Engineer: The target is the CRISPR-associated endoribonuclease Cas2, from the Terrabacteria group: MRILVMFDLPIATKAERRAYSDFRKFLVKDGYCMEQFSVYSRITLGRDALASHIARLKDNLPETGSVTVFSMTEKQFEDRMVLLGKARRDHSNDYGAQMTLFF

The starting design is a 76-residue minibinder: PPEKKRIILIFANEEAVEGFPAYFIMPGYKKAKVRYFDENGNLLKEETVKLDSEGTLEIEPKDVKNVRSVIIDFQQ

Structure prediction before any mutation:
């Protein structure tokens, strides 16, 4: 199984940029790999390990923004077609108010 | 965070549905309305879930027969 972490964190202030950097550093330290900007993944060894990874994510969440976490099989990850929602236009690191995922 | 956030899941086939447990963590949101649809867009099931303090939602689309898409509306 694989965990996918997608996040949309504000970066307008210095404090917000530091929180963004700290969350990325946590993900890397906790075994996540960058798939694309603001999208990270890691392998998990079943449902019990998933619960442990989720608990650590919750303990390290930034105070603002959103974090979307979901799991999938390795086949789904390799075959995935992920189209982010397009209700809003032209943002580099941000997911809009709508996100669409194809499996 | 915005007052509302929507996530749409679209599954190509039954295999994709059966392999998908989903875990959403949406800080700042207190509830989610989850709607399940078949391949023709007919509503199969609707539920409203009160989220925990971290905004956690866990769903199992495979438990809804004939599901092919899910619309999740998170609310503050």
């Amino acid at each position: 199984m694989r965990i996918l972490v997608m996040f949309d964190l504000p970066i307008a202030t210095k404090a917000e940029r530091r929180a963004y950097s700290d969350f990325r550093k946590f993900l890397v330290k906790d075994g996540y790999c960058m798939e694309q900007f603001s999208v990270y993944s890691r392998i998990t060894l079943g449902r019990d390990a998933l619960a442990s990874h989720i608990a650590r994510l919750k303990d390290n969440l930034p105070e603002t923004g959103s974090v979307t976490v979901f799991s999938m099989t390795e086949k789904q990850f390799e075959d995935r077609m992920v189209l982010l929602g397009k209700a809003r236009r032209d943002h580099s690191n941000d997911y809009g108010a709508q996100m669409t995922l194809f499996f | 965070p915005p007052e509302k956030k929507r996530i749409i899941l679209i599954f190509a086939n039954e295999e994709a549905v059966e392999g998908f447990p989903a875990y959403f963590i949406m800080p700042g949101y207190k509830k989610a309305k989850v709607r399940y649809f078949d391949e023709n867009g007919n509503l199969l099931k609707e539920e409203t879930v009160k989220l925990d303090s971290e905004g956690t939602l866990e769903i199992e689309p495979k438990d809804v027969k004939n599901v092919r898409s899910v619309i999740i509306d998170f609310q503050q």

Where do they meet?

Analyst: Every structure and binding outcome here comes from computation, not experiment. The binder's first strand pairs, backbone to backbone, with the target's C-terminal stretch from A97 to F103. Its second strand lies against the target strand around T68 to S71 and reaches the helix carrying I54 and K58.

Engineer: The first round is F11→M. How does it fare?

Analyst: Binder F11, on the first strand, rests against target F103. The mutant underperforms in silico and has no reliable bound arrangement. The site may need the broad face of an aromatic ring.

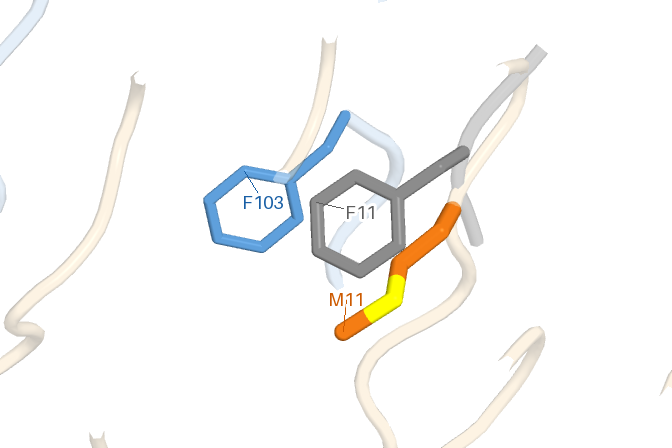
F11→M beside target F103, with the old side chain gray, the new one orange and target residues blue. Throughout, dashed lines are the polar contacts of just the one model drawn; the text goes by what most predictions agree on, which may be fewer bonds.

Engineer: What about Y23→F?

Analyst: Binder Y23, on the second strand, touches target I54. The modelled interface deteriorates, and the binder's placement becomes uncertain. Only a hydroxyl is removed, and the starting contacts don't explain why it matters.

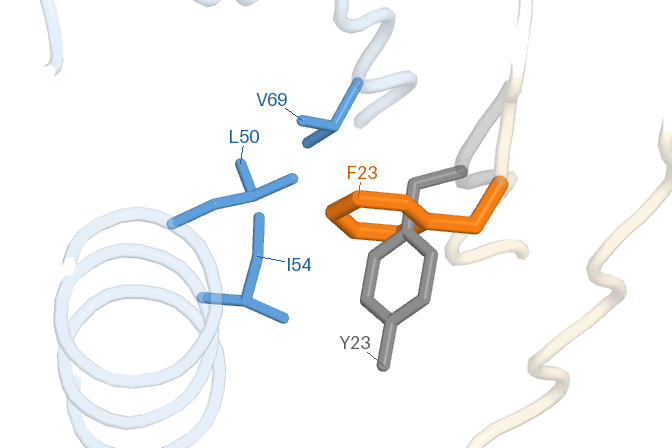
Y23→F with target L50, I54 and V69.

Engineer: And F11→Q/F20→L together?

Analyst: Binder F11 and the loop residue F20 both lean on target F103. The pair is predicted to be harmful, leaving no dependable model of the complex. Polar glutamine may be a poor partner for that ring, but this round cannot separate the mutations.

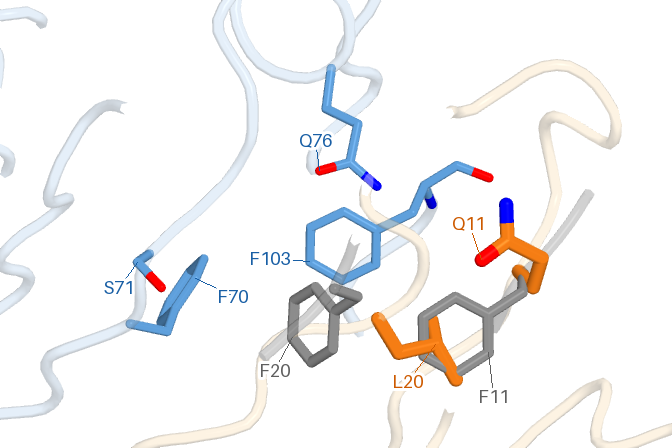
F11→Q/F20→L laid onto the earlier design's pose, with target F70, S71, Q76 and F103.

Engineer: What does F24→L/D52→S do?

Analyst: Binder F24, on the second strand, covers target T68 and F70, while D52, in a binder loop, forms a salt bridge with target K58. This variant underperforms in silico and cannot be placed with confidence. Losing the ring, the charge or both could be responsible.

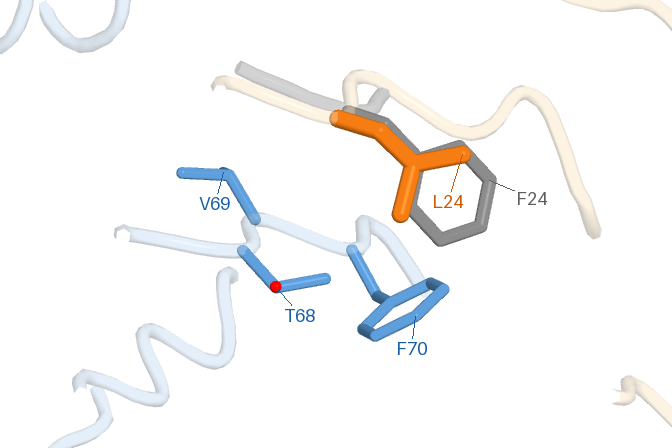
F24→L with target T68, V69 and F70.

Engineer: How about F20→L alone?

Analyst: Binder F20 starts against target F103. With leucine the modelled interface improves, and this becomes the baseline. L20 meets target F70, and binder E15 gains a backbone hydrogen bond to target Q76. A smaller hydrophobic side chain may fit better among the target's rings. The result also points to F11→Q as the harmful half of the earlier pair.

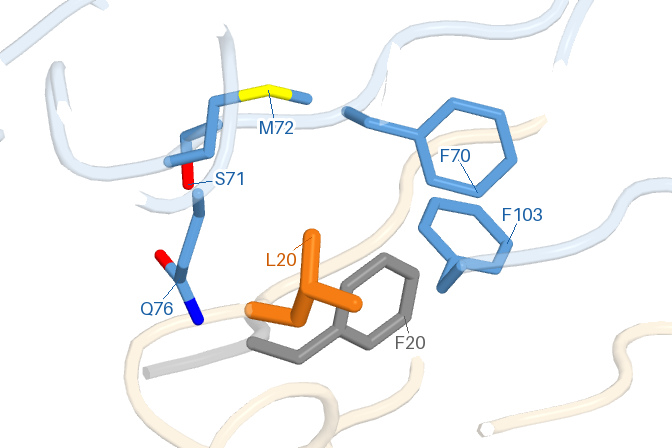
F20→L with target F70, S71, M72, Q76 and F103.

Engineer: What happens next door, with P21→I?

Analyst: Binder P21, on the second strand, hydrogen-bonds through its backbone to target S71. The mutation is predicted to be helpful and is carried forward. I21 keeps the backbone pairing and touches target R47, though binder F24 loses contact with target F70. Isoleucine generally suits a strand better than proline, which may explain the gain.

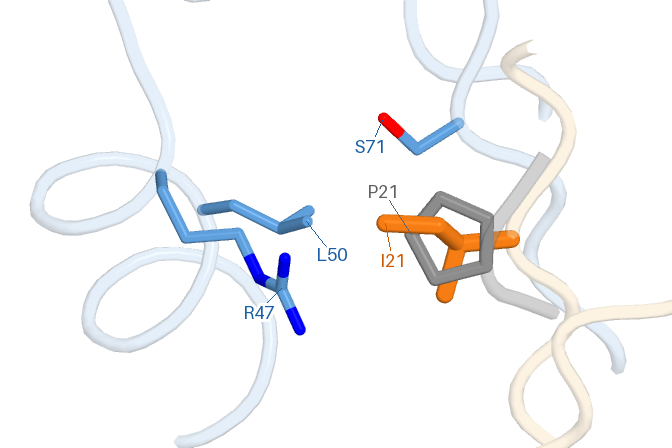
P21→I with target R47, L50 and S71.

Engineer: And R6→Q/A12→K?

Analyst: Binder R6, on the first strand, pairs with the backbone of target A97 and M99 and lies against Q98. Binder A12, in a loop, pairs with the backbone of target F103. The double mutant outperforms the baseline in silico and replaces it. Those pairings persist, Q6 hydrogen-bonds to target Q98, and binder K5 picks up target A97, while some contacts with target K58 and L61 disappear. The new hydrogen bond may contribute, but neither mutation can take the credit alone.

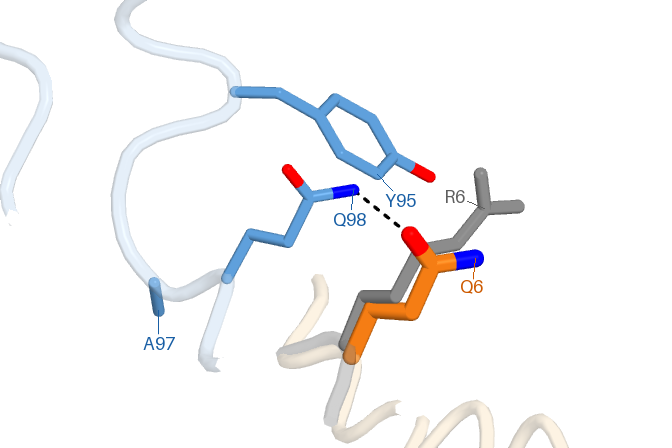
R6→Q with target Y95, A97 and Q98.

Engineer: What does Q6→D do from there?

Analyst: Binder Q6 has that hydrogen bond to target Q98, plus its backbone pairing. The modelled interface is essentially unchanged, so the baseline keeps glutamine. D6 still pairs with target A97 and M99 and touches Q98 without the hydrogen bond, as some packing appears elsewhere. That bond therefore seems dispensable.

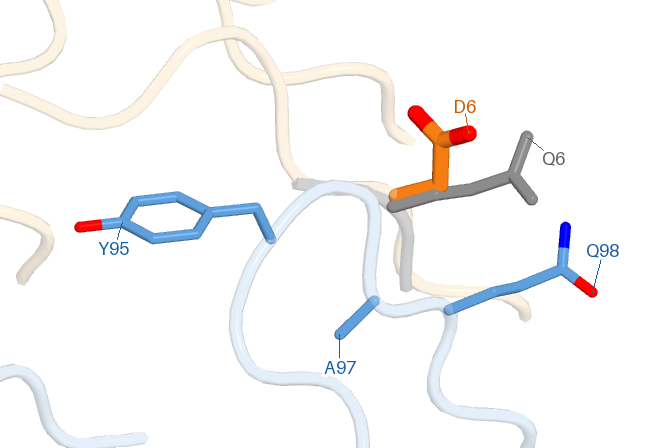
Q6→D with target Y95, A97 and Q98.

Engineer: How does L20→K fare?

Analyst: In this baseline, binder L20 nestles among target F70, M72 and F103. The modelled interface deteriorates sharply, and no trustworthy bound arrangement emerges. Burying a charge among those nonpolar side chains is probably too costly.

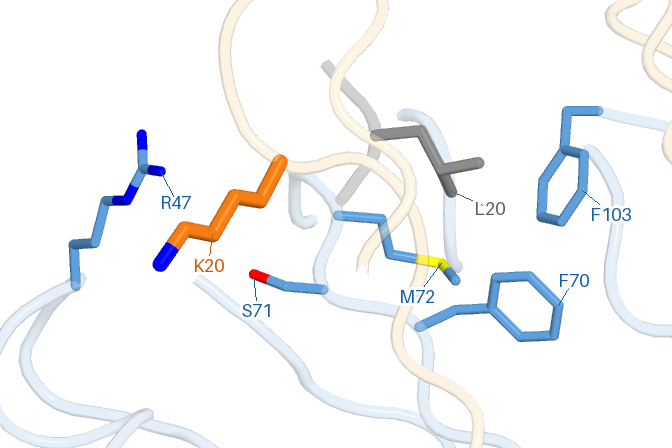
L20→K laid onto the earlier design's pose, with target R47, F70, S71, M72 and F103.

Engineer: What about L9→Y?

Analyst: Binder L9, on the first strand, contacts target F70 and L101. Tyrosine is predicted to be harmful. It keeps both partners, and contacts even appear elsewhere, so these don't explain the result. Its bulk or its hydroxyl may sit poorly in a nonpolar space.

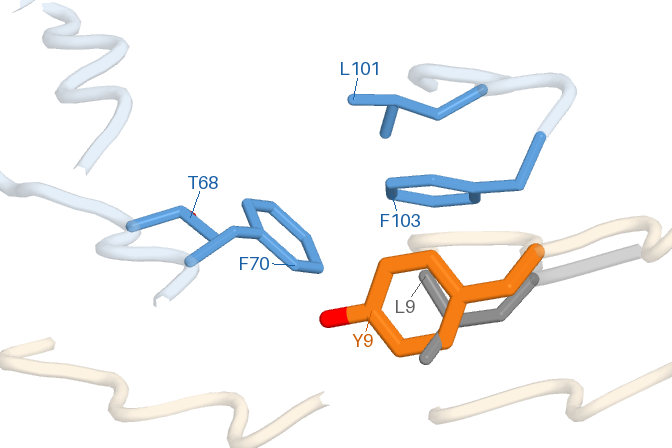
L9→Y with target T68, F70, L101 and F103.

Engineer: And I7→V, on the same strand?

Analyst: Binder I7 only grazes target T68, M99 and L101. The mutation is predicted to be harmless, with no clear gain, and isoleucine stays. V7 settles against target M99. Both residues are branched and favor strands, so they may serve equally well.

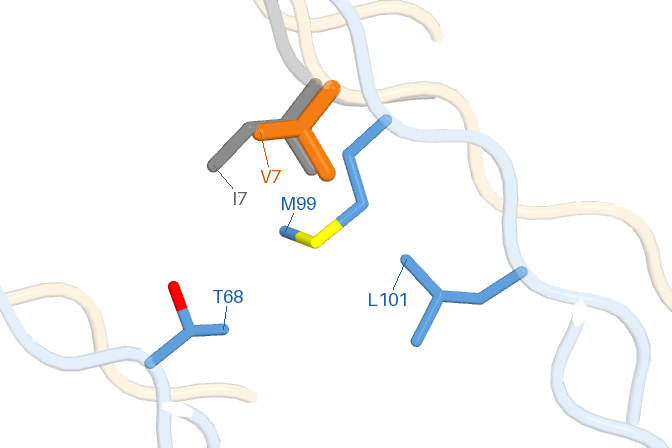
I7→V with target T68, M99 and L101.

Engineer: What does L20→M do?

Analyst: Binder L20 again starts among target F70, M72 and F103. The variant comes out about level in silico, so leucine remains. M20 holds target F70 and F103 but not M72, suggesting that a flexible nonpolar chain is an adequate substitute.

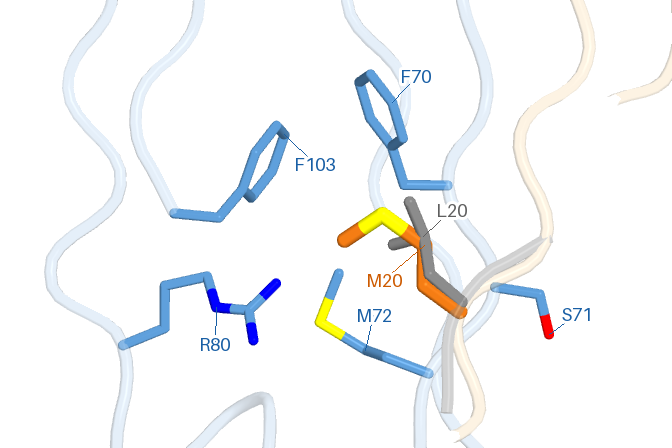
L20→M with target F70, S71, M72, R80 and F103.

Engineer: How about I25→Y?

Analyst: Binder I25, on the second strand, touches target K58, L61 and V67 and pairs with the backbone of V67. The modelled interface improves greatly, giving a new baseline. Y25 keeps all of that and adds target V69. Binder K12 gains a salt bridge to target D79, and binder Y23 reaches target V69. Binder P27 shifts from target S66 to T64, and binder E54 loses its salt bridge to target K58. The larger ring plausibly fills the space between the target's helix and strand more completely.

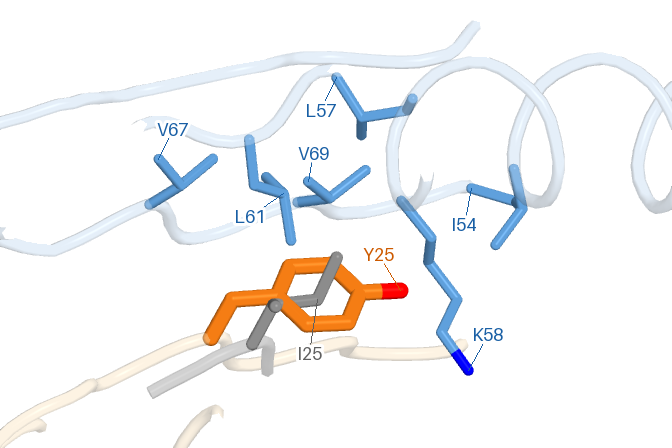
I25→Y with target I54, L57, K58, L61, V67 and V69.

Engineer: What happens with I8→K?

Analyst: Binder I8, on the first strand, lies over target Q98 and T100 and pairs with the backbone of M99 and L101. The change is predicted to be neutral and isn't kept. K8 retains the pairing and touches target T100, though binder I10 loses its contact there. The backbone may matter more than the side chain on this fairly polar patch.

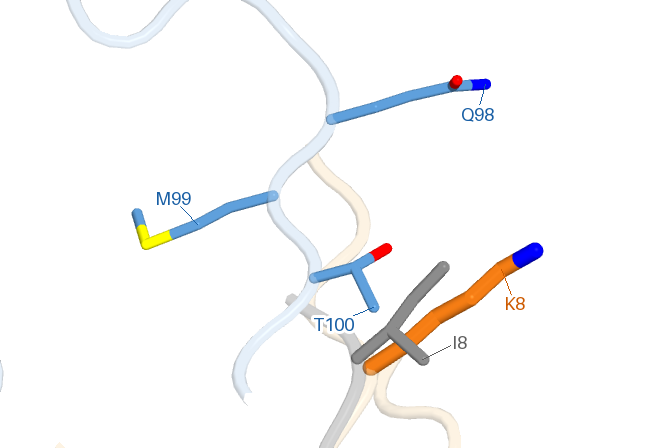
I8→K with target Q98, M99 and T100.

Engineer: And K12→A/L20→F?

Analyst: Binder K12 has its salt bridge to target D79 and its backbone bond to F103, while binder L20 contacts target F70, M72 and F103. Restoring the starting residues underperforms in silico. A12 keeps only the backbone bond, and F20 touches the same partners as leucine. Binder Y25 loses target V69, and binder K5 loses a hydrogen bond to target S66. The missing charge or the bulkier ring could be the cause; this round doesn't distinguish them.

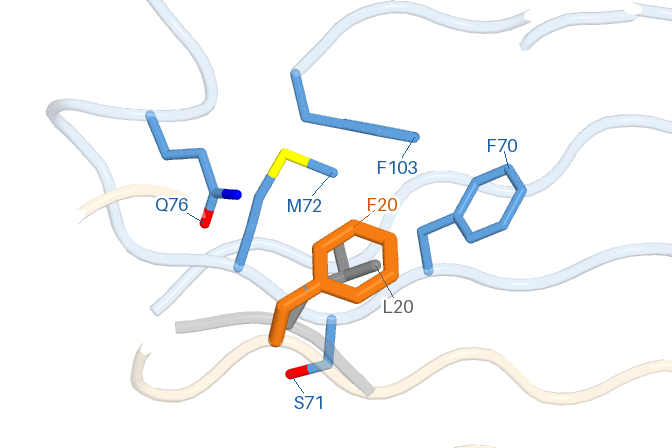
L20→F with target F70, S71, M72, Q76 and F103.

Engineer: How does F11→I fare?

Analyst: Binder F11 still rests on target F103. With isoleucine the modelled interface deteriorates. I11 hardly reaches that ring, binder I10 loses target T100, and binder L20 loses target M72. Together with the methionine result, this suggests that hydrophobicity is not enough without phenylalanine's size and flat shape.

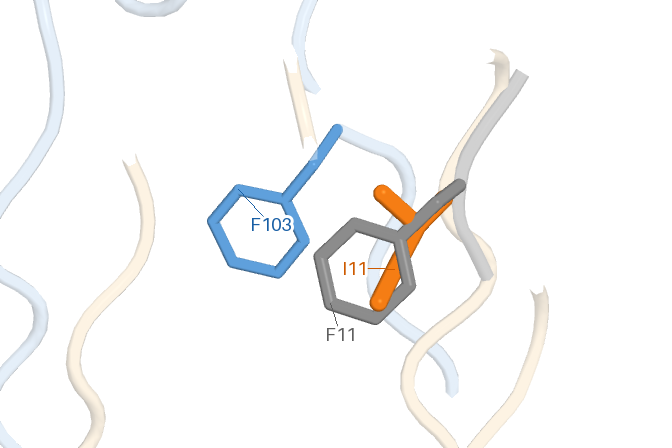
F11→I beside target F103.

Engineer: What about L9→K?

Analyst: Binder L9 sits against target F70 and L101. Lysine is predicted to be very harmful, and the binder can no longer be placed reliably. A charge in this hydrophobic cluster would probably shed its water with little to compensate.

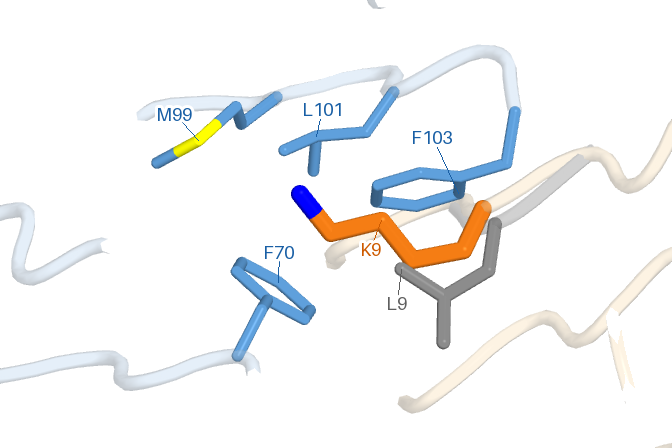
L9→K laid onto the earlier design's pose, with target F70, M99, L101 and F103.

Engineer: Which design is best overall?

Analyst: The one carrying R6→Q/A12→K/F20→L/P21→I/I25→Y, which far outperforms the start in silico and has a confidently predicted interface: PPEKKQIILIFKNEEAVEGLIAYFYMPGYKKAKVRYFDENGNLLKEETVKLDSEGTLEIEPKDVKNVRSVIIDFQQ

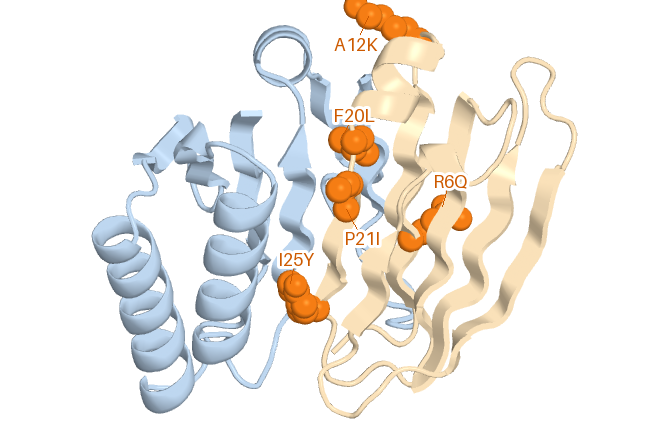
The final complex, with the target pale blue, the binder pale orange and side chains that differ from the start as orange spheres.

Engineer: So what does this target want from a binder?

Analyst: The predictions favor a binder that pairs one strand with target A97 to F103 and another with target V67 to S71, enclosing the hydrophobic patch of F70, M72, L101 and F103. Around that patch they favor leucine at binder position 9, phenylalanine at 11, and leucine or methionine at 20.

On the binder's second strand, they prefer isoleucine to proline at 21 and tyrosine to phenylalanine at 23. Tyrosine at 25, against target K58, L61, V67 and V69, brings the largest predicted gain. Binder K12 offers a salt bridge to target D79, though its own contribution is never isolated, and neither is that of binder F24 or D52. Positions 6, 7 and 8 look more forgiving, accepting aspartate, valine and lysine respectively.

The predictions argue against aromatic rings at binder positions 9 and 20, against removing the ring at 11, and most strongly against putting lysine into the hydrophobic patch at 9 or 20.